Engineer: The target is an LpdD-like chaperone-like domain-containing protein from Candidatus Hadarchaeia.

Target sequence: MEESCLRISVGKGKHRVQLALLLAGKDIVTVISGGDHPHVGAVAVAISRPSRKNPDKLSATSSTFTLVGHKDDVVAKSASEELARELNRVVVVSAGIHLNNASEIDIQELVQNSQRAVKKAINILKKRTDLKS

Starting nanobody, numbered sequentially: QVQLQESGGGLVQAGGSLRLSCAASGNISRIVWAGWYRQAPGKEREFVASIIFGGLTFYADSVKGRFTISRDNAKNTVYLQMNSLKPEDTAVYYCAVIVTNYISDNDDYFYWGQGTQVTVSS

Modelled complex:
């Protein structure tokens, strides 16, 4: 495997989420971590396929393995499906976000920052980006 | 620090081909992402194609099958081969690169070229 790694950081302080995206040949391996104790809480694998309802669009099929808690599995599943659909590749996502004594607002911020990191990765790789000169 | 020089634009008849080049120079250790965008008069700048480290490529639906992005790592140069050109492809084409593998919220991570005009006559 080559040194093909893109790292994205979203948010500040205890709400910071980091995304690392690596290539395994033409497939994608992504790690999403955040909070004060990054770890592996869940892993999801997704593949793209034509949508059954609209064959001109892509959808994704995923499988998720949960190690701890349900929030990491939701992040891993959502990220793997969005990445696979948008990039048309096999995608693995490991998610591990933990914050001691997290309030409900802290959890929402971490999940939102995870979603923002995934969208930024997609925008860099294939879609519209900020066009500053 | 990083400078991009685009070339290869011009006037071509519909159905024709052009090859755009984007040569990067300056303090560059590596290019992790390179891409082409275009802007037609009165329209927003739009994504055309990109290539990342390891050779993975992405294309806008409007150019798939007609355009091919490639790179020459030894020359720090990115190419866009444009075949089967249509009048709708008329635009200023901009090269862009990312020379860092770490991106945060507040970073401006793109270096942009000045653009090269492509005009496709019917």
């Amino acid at each position: 495997m080559e040194e093909s790694c893109l790292r994205i950081s979203v948010g500040k302080g205890k709400h910071r989420v980091q995304l690392a995206l690596l290539l395994a040949g033409k497939d994608i391996v992504t790690v999403i971590s955040g909070g004060d104790h990054p770890h592996v809480g869940a892993v999801a694998v997704a593949i793209s396929r034509p949508s059954r309802k609209n064959p001109d669009k892509l959808s994704a099929t995923s499988s998720t393995f949960t190690l701890v808690g349900h929030k990491d599995d939701v992040v891993a599943k959502s990220a793997s499906e969005e990445l696979a659909r948008e990039l048309n590749r096999v995608v693995v996502v490991s998610a591990g976000i933990h914050l001691n004594n997290a309030s409900e607002i802290d959890i929402q911020e971490l999940v939102q920052n995870s979603q923002r990191a995934v969208k930024k990765a997609i925008n860099i790789l294939k879609k519209r980006t900020d066009l500053k000169s | 620090q990083v400078q991009l020089q685009e070339s290869g634009g011009g006037l071509v008849q519909a159905g024709g081909s052009l090859r755009l080049s984007c040569a990067a120079s300056g303090n560059i250790s590596r290019i992790v992402w390179a891409g082409w965008y275009r802007q037609a008069p009165g329209k927003e700048r739009e994504f055309v194609a990109s290539i990342i480290f390891g050779g993975l490529t992405f294309y806008a639906d409007s150019v798939k099958g007609r355009f091919t992005i490639s790179r020459d790592n030894a020359k720090n140069t990115v190419y866009l081969q444009m075949n089967s050109l249509k009048p709708e492809d008329t635009a200023v084409y901009y090269c862009a690169v990312i020379v860092t593998n770490y991106i945060s919220d507040n970073d401006d991570y793109f270096y942009w070229g000045q653009g090269t005009q492509v005009t496709v006559s019917s």

Analyst: All structures and binding changes here are computed predictions, unconfirmed by measurement.

Engineer: Binder Phe53 rests against target Ser4, and binder Ile98 against target Ile124. What happens to affinity with Phe53Pro + Ile98Val?

Analyst: Predicted affinity falls sharply, and no reliable binding arrangement emerges. Both side chains shrink and proline restricts the CDR2 backbone, so lost packing or a distorted loop could be responsible.

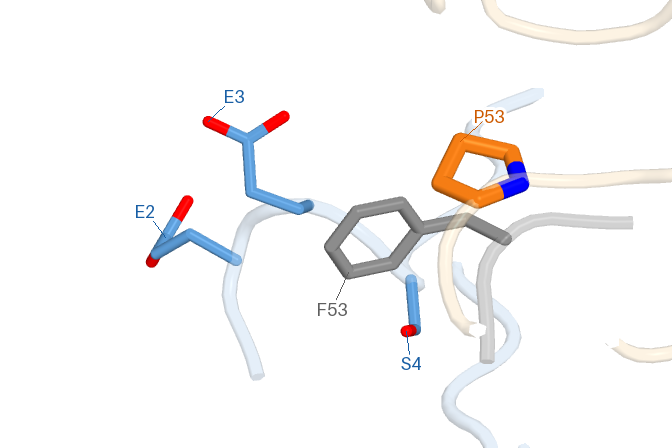
Phe53Pro beside target Glu2, Glu3 and Ser4, with the old side chain gray, the new one orange and target residues blue. Dashes in these pictures mark polar contacts in a single prediction; the text follows the consensus of the predictions, so the two can differ.

Engineer: Binder Ser50 hydrogen-bonds to the backbone of target Leu125. Binder Tyr102 lies against target Arg7 and Ser9 and hydrogen-bonds to Arg16. Does Ser50Val + Tyr102Phe make the binder stickier?

Analyst: No, it is predicted to be far less sticky, with no clear placement. Each mutation removes a hydroxyl, which may cost a hydrogen bond.

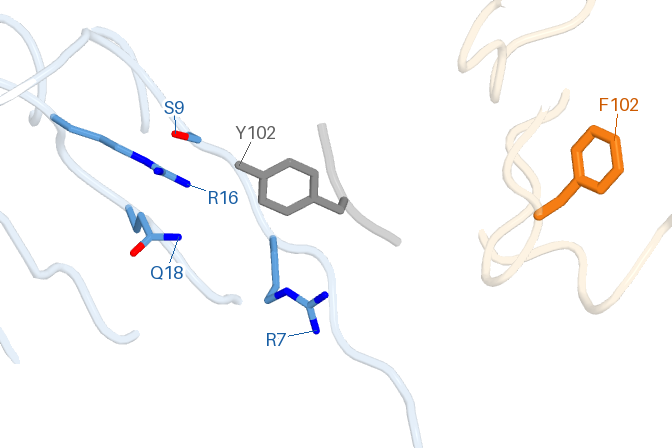
Tyr102Phe, overlaid on the earlier pose, near target Arg7, Ser9 and Arg16.

Engineer: Would you expect Phe53Arg + Tyr102Leu to help engagement, replacing the rings beside target Ser4 and Arg7?

Analyst: No, it should hinder engagement severely. The new contacts are uncertain, but position 53 may need its aromatic ring, even with target glutamates nearby to attract arginine.

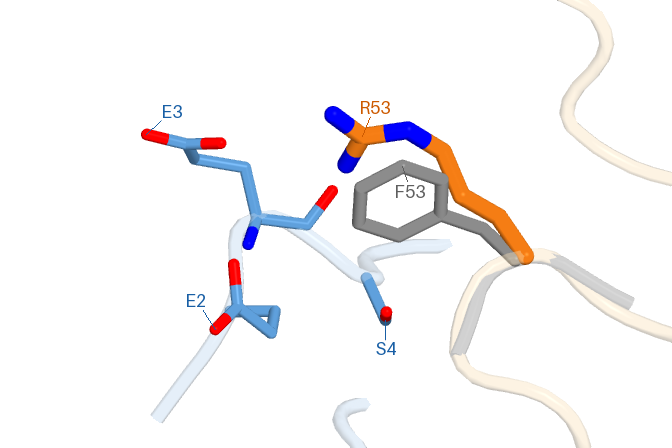
Phe53Arg, overlaid on the earlier pose, near target Glu2, Glu3 and Ser4.

Engineer: Is binding better after Phe53Glu + Asp108Tyr, or not? The phenylalanine meets target Ser4, while the aspartate only grazes target Lys132.

Analyst: It's predicted to be much worse, without a dependable pose. Both charges at 53 now appear in losing designs, which suggests the ring matters, though the accompanying mutations could contribute.

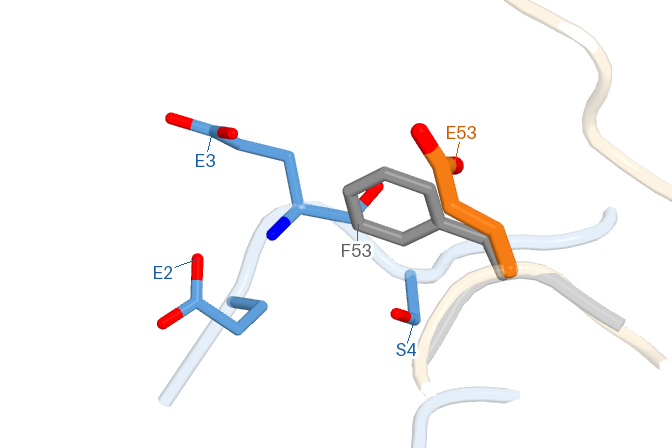
Phe53Glu, overlaid on the earlier pose, near target Glu2, Glu3 and Ser4.

Engineer: What happens to affinity with Tyr102His + Ser104Gly? The tyrosine contacts target Arg7, Ser9 and Arg16, and the serine brushes target Ser9 and Lys120.

Analyst: Computed affinity falls, and the binder's position is unclear. Glycine might loosen the stretch of CDR3 that pairs with the target's strand, though histidine's role can't be separated.

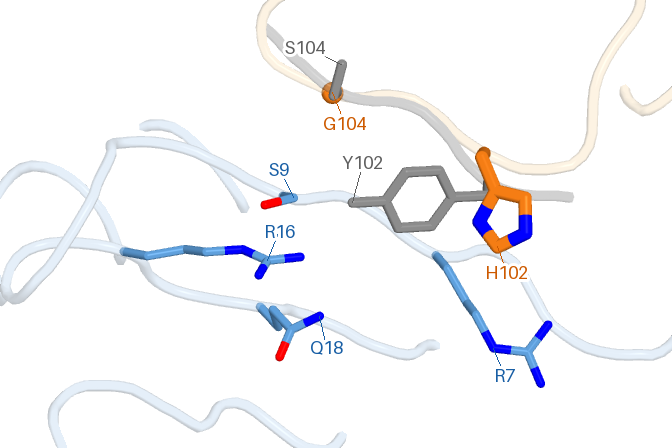
Tyr102His + Ser104Gly near target Arg7, Ser9 and Arg16.

Engineer: Does Phe53Thr + Thr57Ile make it stickier? Binder Phe53 touches target Ser4, and binder Thr57 uses its backbone to hydrogen-bond to target Arg89.

Analyst: No, far less sticky in the prediction, with no trustworthy geometry. Isoleucine could still make a backbone bond, so I suspect the missing ring or an altered CDR2 shape.

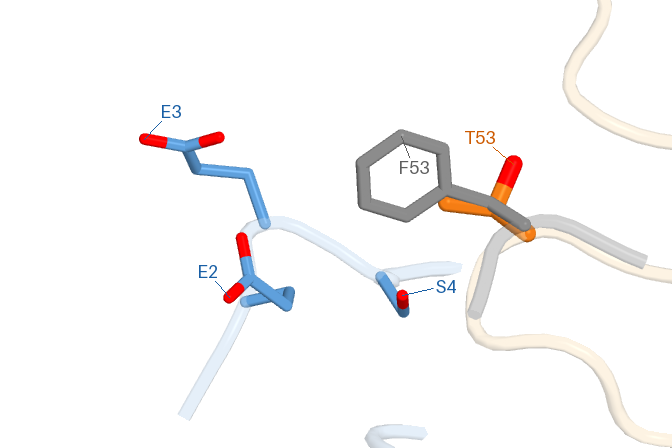
Phe53Thr, overlaid on the earlier pose, near target Glu2, Glu3 and Ser4.

Engineer: Binder Ile52 sits against target Leu23 and Leu125, and binder Phe110 skims target Thr129. Would you expect Ile52Leu + Phe110Leu to help?

Analyst: Yes, it should help, and this design replaces the start as the running best. Leu52 meets the same target leucines, while Leu110 has no lasting target contact. Different branching may fit that hydrophobic patch better, but the contacts don't explain the gain or assign it to either mutation.

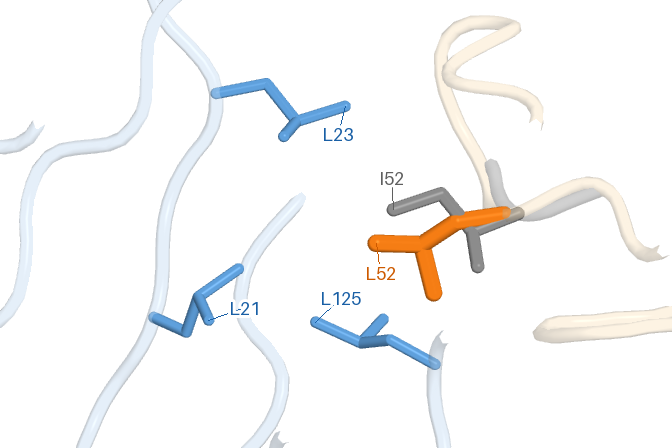
Ile52Leu beside target Leu21, Leu23 and Leu125.

Engineer: In that design, binder Arg30 touches target Glu3 and hydrogen-bonds to its backbone, while binder Tyr102 leans on target Arg7 and Ser9. Is binding better after Arg30Ser + Tyr102Glu?

Analyst: No, modelled binding is much worse, and the complex is poorly defined. Serine lacks arginine's reach and charge, which may release the target's acidic N-terminus.

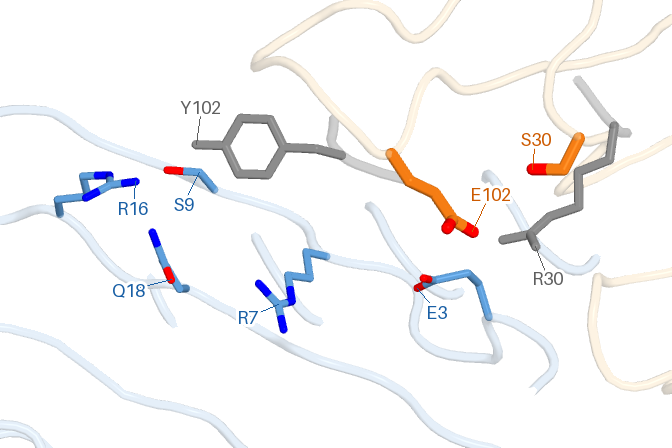
Arg30Ser + Tyr102Glu, overlaid on the earlier pose, near target Glu3, Arg7 and Ser9.

Engineer: Binder Phe58 covers target Leu87, Leu125 and Lys126. Binder Ile103 pairs backbones with target Arg7 and Ser9 and touches Ile124. What does Phe58Arg + Ile103Glu do to affinity?

Analyst: Expected affinity drops steeply, with no convincing placement. Both mutations put charges against hydrophobic surfaces, where shedding their water is probably costly.

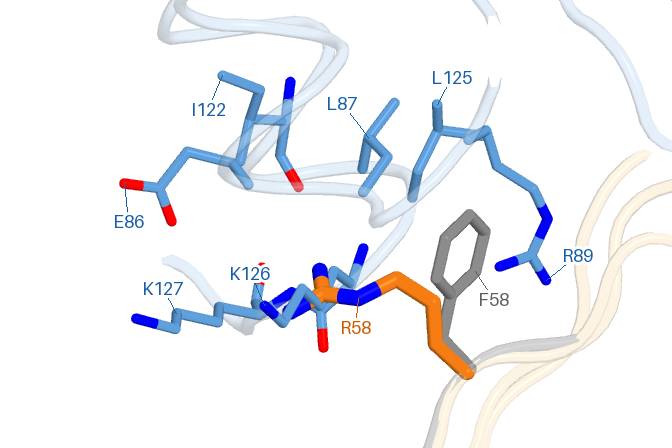
Phe58Arg, overlaid on the earlier pose, near target Leu87, Leu125 and Lys126.

Engineer: Does Thr100Ser + Ile103Val make it stickier? The threonine just reaches target Leu6, and the isoleucine contacts the target's strand and Ile124.

Analyst: No, it is modelled as much less sticky, and its contacts are unresolved. Each side chain loses just one carbon, so the fit here may be exacting, but the size of the loss is unexplained.

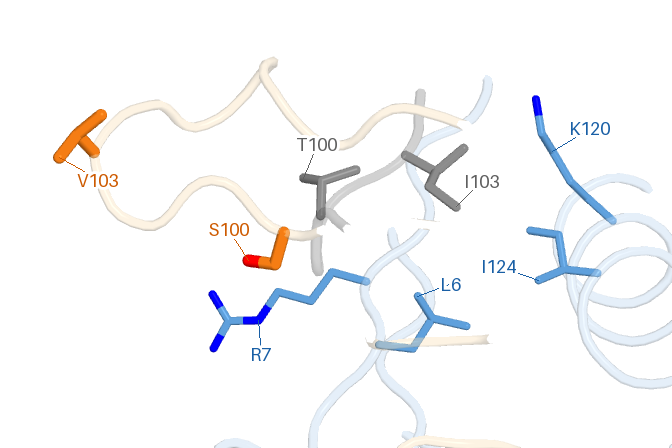
Thr100Ser + Ile103Val, overlaid on the earlier pose, near target Leu6 and Ile124.

Engineer: Would you expect Trp33Arg + Tyr102Arg to help? The tryptophan hydrogen-bonds to the backbone of target Ile124, and the tyrosine lies along target Arg7 and Ser9.

Analyst: No, it should hinder engagement greatly. No pose is dependable, but repulsion is plausible, since the new arginines would sit near target Arg128 and Arg7.

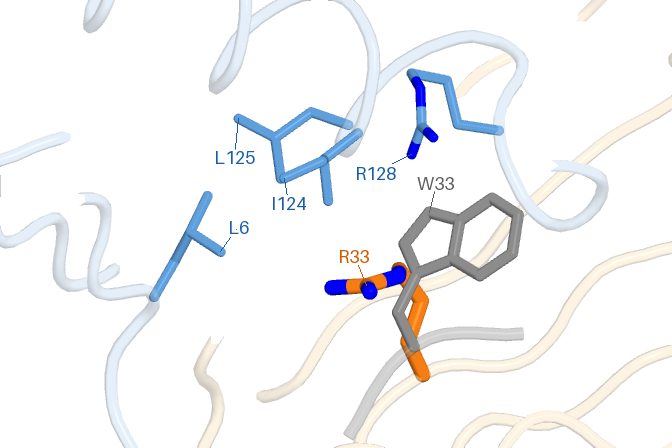
Trp33Arg near target Leu6, Ile124, Leu125 and Arg128.

Engineer: Is binding better after Gly55Ser + Tyr102Glu, or not? The glycine has no consistent target contact, and the tyrosine rests on target Arg7 and Ser9.

Analyst: Far better in the prediction, and both mutations join the running best. Ser55 grazes target Leu23, Glu102 forms a salt bridge with target Arg7, and binder Arg30 gains one with target Glu2. Charge pairing probably helps. Yet Tyr102Glu also appears in the losing design with Arg30Ser, so the gain may depend on keeping Arg30, adding Ser55, or both.

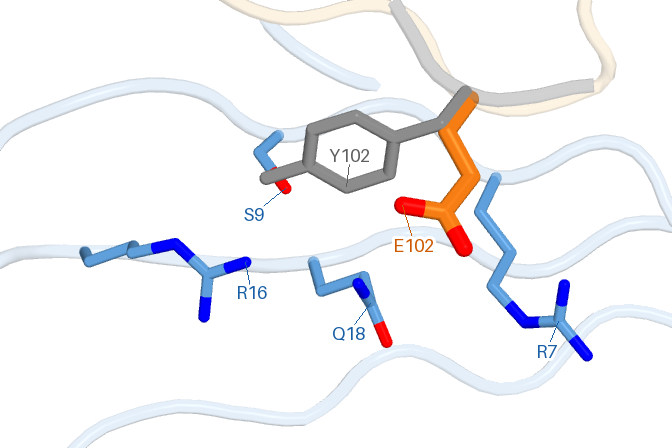
Tyr102Glu near target Arg7, Ser9 and Arg16.

Engineer: Binder Leu56 now nestles against target Leu23, Ile28 and Arg89, and binder Ile98 brushes target Ile124. What happens to affinity with Leu56Glu + Ile98Met?

Analyst: Predicted affinity falls a long way, leaving the arrangement uncertain. Despite target Arg89, the patch around position 56 is largely hydrophobic and probably suits glutamate poorly. Methionine may also contribute.

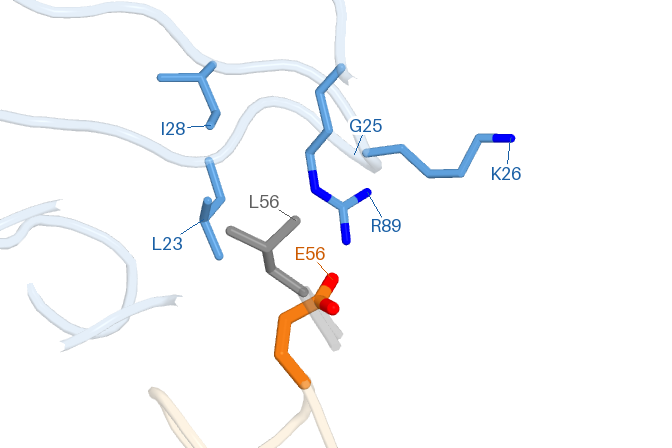
Leu56Glu near target Leu23, Ile28 and Arg89.

Engineer: Binder Asn101 hydrogen-bonds to the target backbone at Cys5 and Arg7. Binder Asp105 does so at Ser9 and Gly11, and touches target Val10. Does Asn101Trp + Asp105Trp make it stickier?

Analyst: No, it is computed to be far less sticky. Backbone pairing with target Arg7 and Ser9 survives, Trp105 adds contacts with target Arg116 and Lys120, and binder Tyr109 also reaches that lysine. But the bonds to target Cys5 and Gly11 vanish, as do binder Glu102's salt bridge and binder Ser104's backbone bond to target Lys120. The added packing apparently can't repay those polar losses.

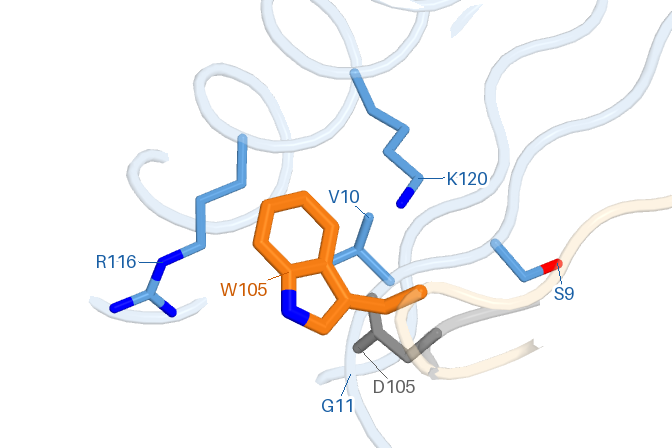
Asp105Trp near target Val10, Gly11, Arg116 and Lys120.

Engineer: In the running best, binder Phe53 contacts target Ser4, Cys5, Leu6 and Leu23, while binder Asn106 skims target Lys120. Would you expect Phe53Asn + Asn106Tyr to help?

Analyst: No, it should hinder engagement badly. The binder sits differently, with Asn53 against target Val29 and Tyr106 making no stable contact. A small polar residue probably can't anchor CDR2 as the ring does.

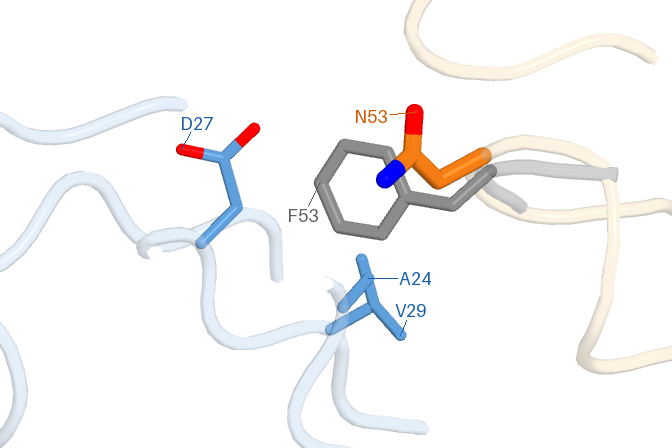
Phe53Asn near target Ala24, Asp27 and Val29, with the old binder overlaid on the new pose.

Engineer: Binder Arg30 holds target Glu2 and the Glu3 backbone, and binder Leu56 meets target Leu23, Ile28 and Arg89. Is binding better after Arg30Gly + Leu56Lys?

Analyst: No, it's predicted to be much worse, with no settled placement. Glycine can't form the salt bridge, and lysine would bring positive charge to a greasy patch flanked by target Lys26 and Arg89. Either could hurt.

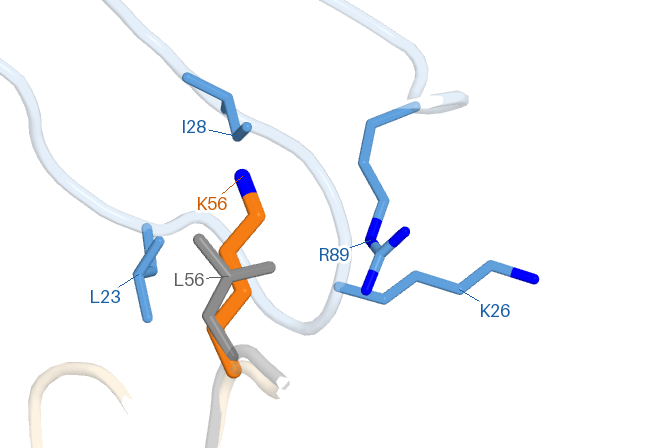
Leu56Lys, overlaid on the earlier pose, near target Leu23, Lys26, Ile28 and Arg89.

Engineer: What happens to affinity with Phe53Met + Asn101Ile? The ring contacts target Ser4 through Leu6 and Leu23, and the asparagine bonds to target Cys5 and Arg7.

Analyst: Modelled affinity drops heavily. The pose changes, putting Met53 against target Asp27, Val29 and Val92, while Ile101 has no steady partner. Hydrophobicity alone may be insufficient at 53, or losing the asparagine's amide may unsettle CDR3.

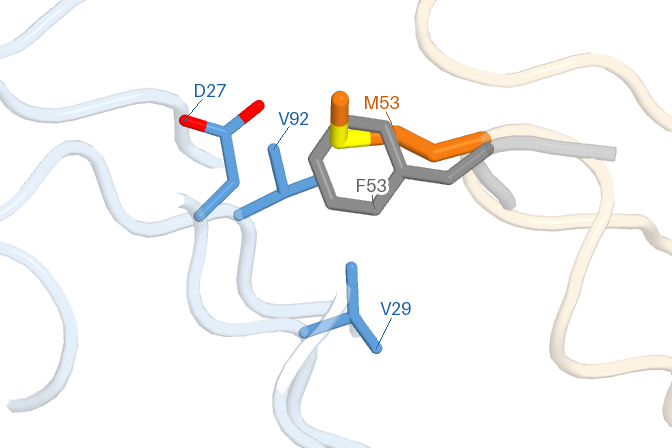
Phe53Met near target Asp27, Val29 and Val92, with the old binder overlaid on the new pose.

Engineer: Which design is best overall?

Analyst: The one carrying Ile52Leu + Gly55Ser + Tyr102Glu + Phe110Leu. It is predicted to bind far better than the start, with a confidently modelled interface.

Final sequence: QVQLQESGGGLVQAGGSLRLSCAASGNISRIVWAGWYRQAPGKEREFVASILFGSLTFYADSVKGRFTISRDNAKNTVYLQMNSLKPEDTAVYYCAVIVTNEISDNDDYLYWGQGTQVTVSS

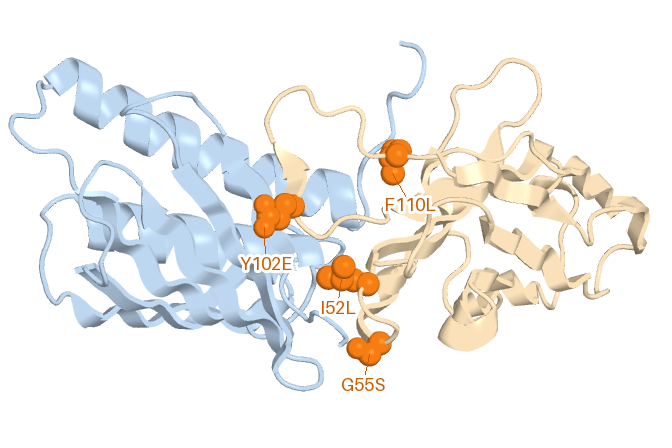
The whole final complex, with the target pale blue, the binder pale orange and side chains that differ from the start as orange spheres.

Engineer: What does this target want from a binder?

Analyst: The predictions favor a CDR3 that runs alongside the target's strand, with binder residues 101, 103 and 105 pairing backbones with target Arg7 and Ser9. Small polar side chains, Asn101 and Asp105, seem to suit the ends of that stretch.

They also favor hydrophobic cover for the target's helices and sheet. Binder Trp33, Ile103 and Tyr109 surround target Ile124, binder Leu52 and Phe58 meet target Leu125, and binder Phe53 and Leu56 share target Leu23. Hydrogen bonds from binder Trp33 and Ser50 to the target backbone complete that patch. At the edge, opposite charges are favored: binder Arg30 and Arg71 with target Glu2, and binder Glu102 with target Arg7.

The predictions argue against replacing the binder's Phe53, shortening Arg30 or Ile103, putting charges at 33, 56, 58 or 103, or adding bulky rings at 101 and 105. Every design changes two residues together, so these single-position preferences remain inferences.